The target was a DUF302 domain-containing protein from a Saprospiraceae bacterium: MKQQQQIIAVPHPQEWANFSQGENRKQLLVVSGDELPATEEQIDFLQKILSAVQHDLQQDALFLNTTRAQRLSFTQICRATPVQNTLVFGLQPAELGLHWRLPPYRVFRRQERAFLFADPLRELQQNQELKRQLWEALQAMFKPESK

The starting design was a 94-residue minibinder: MKLEYKVSKDSIAVEIIVDNEEDFKKVKKKIEELIDYLSEQAGIFEIWPKKIKLSNGKVIILIRFDGIETKEDMEIIKKVLEELKNFLEELDKN

The site centred on target residues R71–R79, E95–R101 and R110–F115, which mix arginines with aromatic side chains and exposed backbone. The binder's third strand lay along target G97 and H99, flanked by its first helix and the following loop. All structures and binding changes described here were computed predictions, not laboratory observations. Each candidate was made from the best design so far, called the parent, and compared with it.

## Candidate 1: E46→D

Binder E46, in the third strand, hydrogen-bonded to the side chains of target S73 and T75 and to the backbone of F74 and T75. Shortening it to aspartate was expected to leave binding about the same, so the parent stayed.

D46 kept the side-chain bonds but not those to the backbone. Elsewhere, binder S39 lost its bond to target H99, while binder P49 gained contact with that histidine. Gains and losses may have balanced.

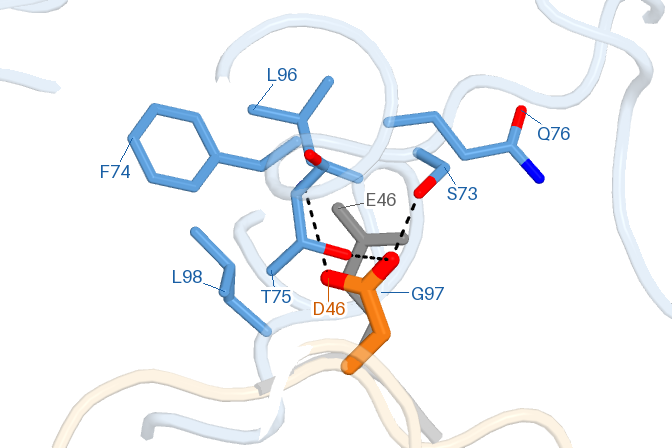
E46→D near target S73, F74 and T75, with the old side chain gray, the new one orange and target residues blue. In every panel, a dashed line is a polar contact in that particular model; some don't hold up in repeat predictions, and the text doesn't count them.

## Candidate 2: S39→D

From the binder's first helix, S39 hydrogen-bonded to the backbone of target H99, and its own backbone bonded to target R110. The aspartate variant was expected to be a far weaker binder and was dropped.

It had no reliable bound pose. A serine hydroxyl can donate a hydrogen bond, whereas a charged aspartate cannot, which probably made it a poor neighbour for the target backbone.

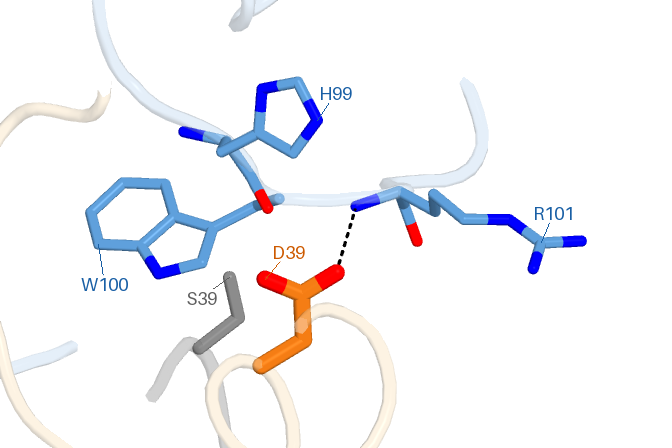
S39→D beside target H99, W100 and R101.

## Candidate 3: D66→K

D66, in the binder's fourth strand, only grazed target S73, T75 and Q76. Reversing its charge was expected neither to help nor to hurt, and the parent was retained.

K66 still brushed S73 and T75, apparently too lightly for its charge to matter.

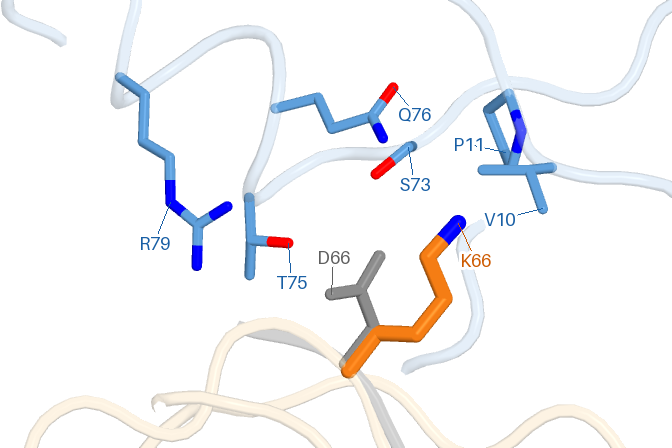
D66→K near target S73, T75, Q76 and R79.

## Candidate 4: I44→S

The binder's loop residue I44 nestled among target F74, W100, R110, Q111 and F115, with a backbone hydrogen bond to Q111. Serine here was expected to hurt badly and was not kept.

No dependable complex emerged. A small polar side chain probably could not replace the hydrophobic bulk that isoleucine buried against the aromatic rings.

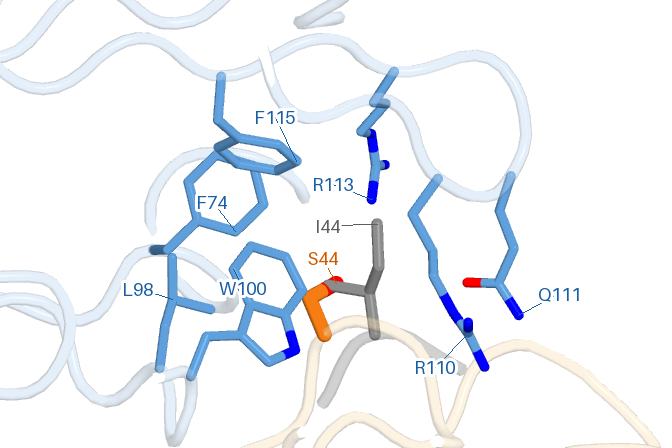
I44→S among target F74, W100, R110 and F115.

## Candidate 5: R64→E

Binder R64, in the fourth strand, rested against target V10. With glutamate in its place, the candidate was expected to be a stronger binder and became the parent.

E64 made no persistent target contact, so the contacts did not explain the gain. Less positive charge facing an arginine-rich site was one possible contribution.

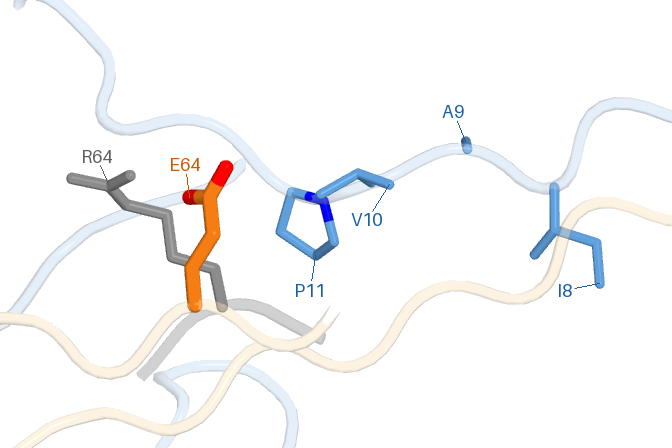
R64→E near target I8, A9, V10 and P11.

## Candidate 6: I44→P

In the new parent, binder I44 occupied the same aromatic pocket and also touched target R113. A much weaker binder was expected from the proline substitution, which was discarded.

Its placement on the target was uncertain. Proline is nonpolar, but its short ring probably underfilled the pocket, and it may also have distorted the loop.

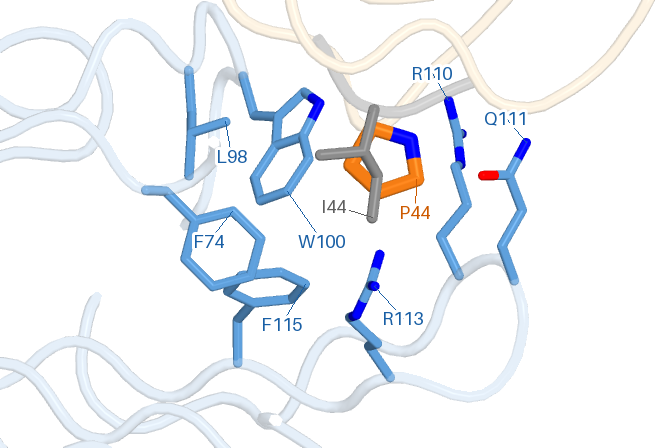
I44→P among target F74, W100, Q111 and F115.

## Candidate 7: E40→K/I44→Q/E46→D/D73→N

Binder E40 and D73 lightly touched target R110 and Q111, respectively. Binder I44 filled the pocket, and E46 bonded to target S73–T75. Together, these mutations were expected to hurt greatly, and none was carried forward.

The candidate lacked a credible pose. Since E46→D alone had been tolerated and other I44 replacements had not, polar glutamine in the pocket was the likeliest cause, though it was not tested separately.

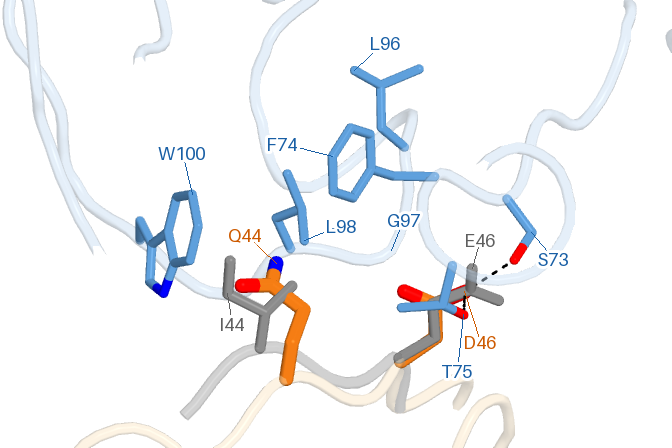
I44→Q/E46→D near target S73, F74, T75 and W100.

## Candidate 8: N56→S

N56 lay in a binder loop with no lasting target contact. Binding was expected to be essentially unchanged with serine, and the parent stood.

S56 likewise stayed off the target. A salt bridge appeared between binder E64 and target R71, showing that an extra contact need not bring a predicted gain.

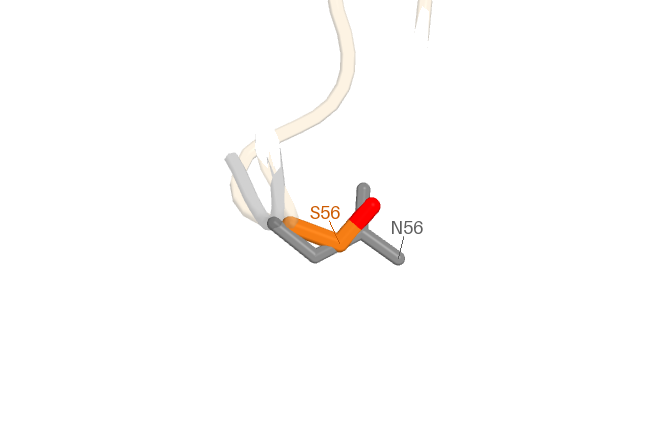
N56→S, with the old binder overlaid on the new pose and no target residue close enough to draw.

## Candidate 9: I35→V/K51→I/K53→H/S55→L

Binder I35, in the first helix, leaned on target H99, while K51 and K53 in the third strand and S55 in the next loop had no regular target partners. This candidate was expected to be a weaker binder and was set aside.

V35 still met H99, but binder W48 lost contact with target E95. A shorter side chain at 35 or a disturbed strand could have been responsible, and the two could not be separated.

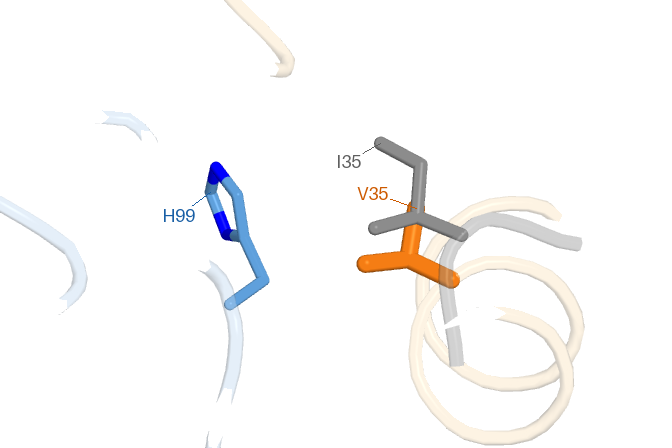
I35→V beside target H99.

## Candidate 10: I52→V

I52, in the binder's third strand, did not consistently reach the target. Trimming it to valine was expected to make little difference, so isoleucine remained.

V52 formed no stable contact either, and the fold apparently tolerated the smaller residue.

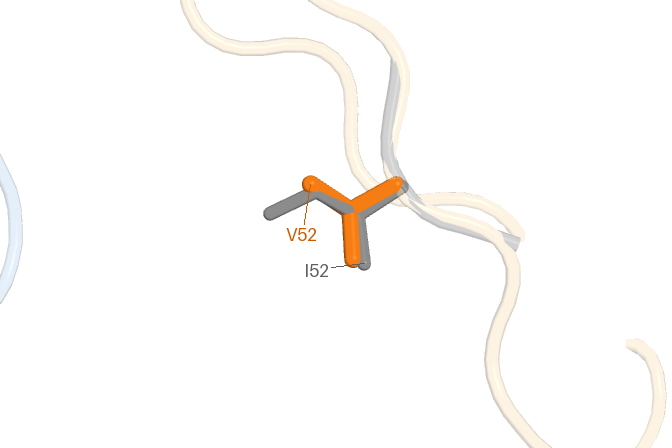
I52→V, with the old binder superimposed on the new pose and no target residue near enough to show.

## Candidate 11: A42→P

A42, in the binder loop carrying I44, hydrogen-bonded through its backbone to target R110. Proline was expected to help, and it joined E64 in the parent.

The loop's backbone bonds were redistributed: P42 bonded to target Q111 in place of I44, and binder Q41 took up R110. Binder I44 also lost touch with target R113, while binder S39 settled against target H99 and binder E64 paired with target R71. Proline restricts backbone motion and may have steadied the loop in a suitable shape.

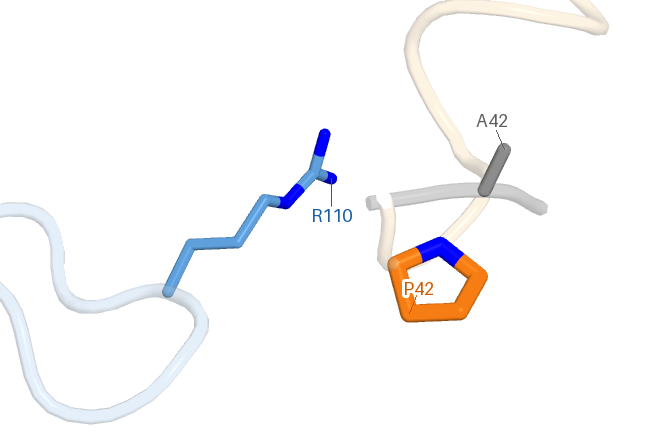
A42→P beside target R110.

## Candidate 12: F45→N/L54→Y/E64→Y/D66→F

Binder F45 skimmed target T75, G97 and L98, and binder D66 also grazed T75. Binder L54 had no sustained target contact, while E64 formed the salt bridge to target R71. The combination was expected to be a far weaker binder and was rejected.

No trustworthy pose was available to explain why. Replacing F45 and L54 might have disrupted the binder's own packing, but no single mutation could be blamed.

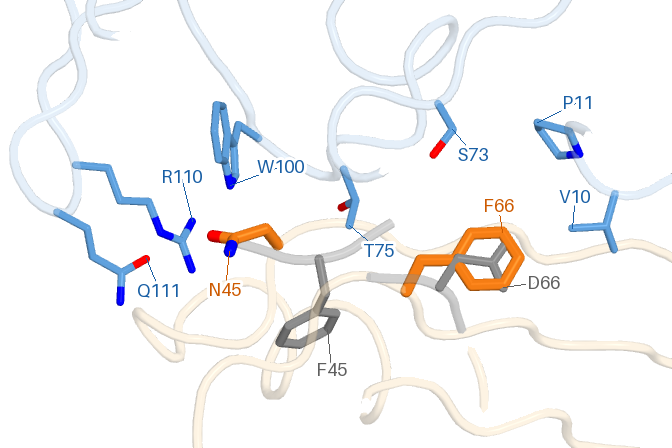
F45→N/D66→F near target S73, T75, W100 and R110.

## Candidate 13: Y5→V/K6→E/K50→E/D66→A

Y5 and K6 in the binder's first strand and K50 in its third made no regular contact with the target, and D66 only brushed target T75. This set was expected to help, and all four mutations entered the parent.

The new side chains engaged the target no more than the old. Elsewhere, the backbone of binder G43 bonded to target R110, and binder E69 regained a salt bridge to target R113 seen in the starting design. Binder S39's packing against target H99 and P42's bond to target Q111 disappeared. A more negative binder may have suited the positive site, although the credit belonged to the whole set.

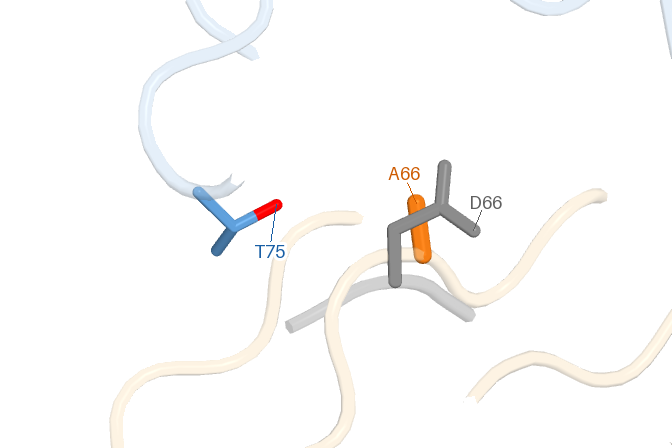
D66→A beside target T75.

## Candidate 14: E64→K

Binder E64 was still paired with target R71. Lysine was expected to give neither a stronger nor a weaker binder, so glutamate stayed.

K64 lay against target V10, as arginine once had, and binder E50 took over the bridge to R71. That substitute partner may explain why a positive residue at 64 was tolerated in this parent.

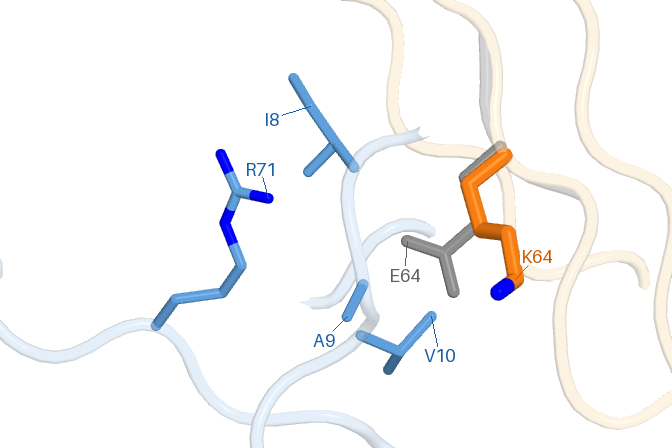
E64→K near target V10 and R71.

## Candidate 15: E15→K/I35→A/E40→K/E69→A

Binder E15, in the second strand, had no settled target contact. Binder I35 rested on target H99, E40 grazed target R110, and E69 bridged to target R113. Changing all four was expected to hurt severely, and the parent was kept.

The pose shifted. A35 still touched H99, but binder P49 no longer did, and the R113 bridge vanished. K15 and K40 merely brushed target I8 and R110, respectively. Added positive charge and reduced packing could both have contributed.

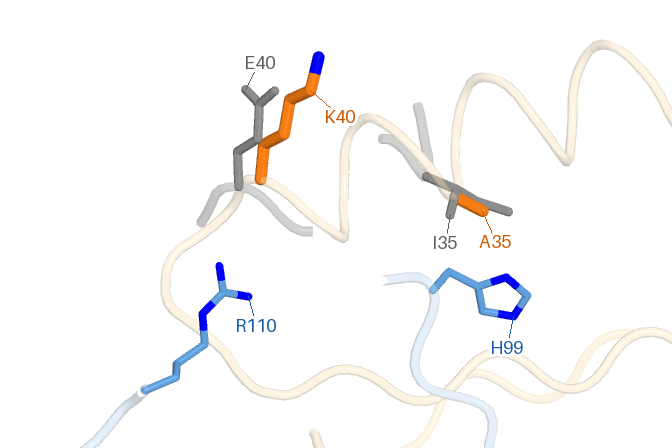
I35→A/E40→K near target H99 and R110.

## The final design and its interface

Candidate 13 was the best design overall: MKLEVEVSKDSIAVEIIVDNEEDFKKVKKKIEELIDYLSEQPGIFEIWPEKIKLSNGKVIILIEFAGIETKEDMEIIKKVLEELKNFLEELDKN

It carried Y5→V/K6→E/A42→P/K50→E/R64→E/D66→A and was expected to be a far stronger binder than the starting design, with a confidently modelled interface.

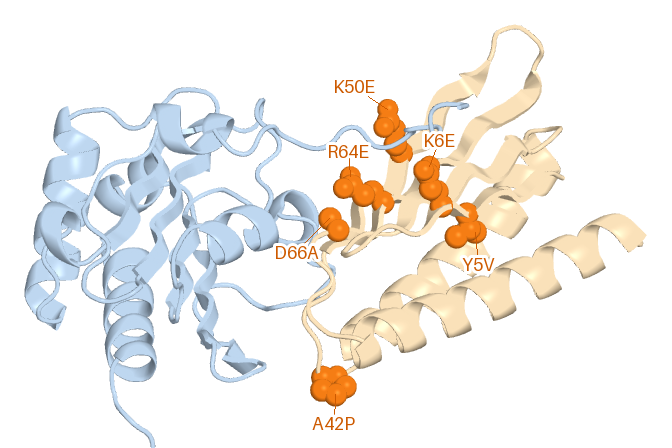
The final complex, with the target pale blue, the binder pale orange and side chains that differ from the start as orange spheres.

The predictions favored a bulky hydrophobic isoleucine at binder position 44, against target F74, W100 and F115, along with a small hydrogen-bond donor at 39 and proline at 42. Either acidic residue served at 46, facing target S73 and T75. Binder I47 paired with the backbone of target G97, binder W48 covered target R71, E95 and L96, and binder I35, I47 and P49 surrounded target H99, though none of these was mutated alone.

Around that core, the favored design set acidic binder residues D10, D36, E64 and E69 against target R79, R101, R71 and R113, respectively. Single lysines at 64 or 66 were tolerated, but the predictions argued against polar residues or proline at 44, aspartate at 39 and, more tentatively, a broad shift toward positive charge.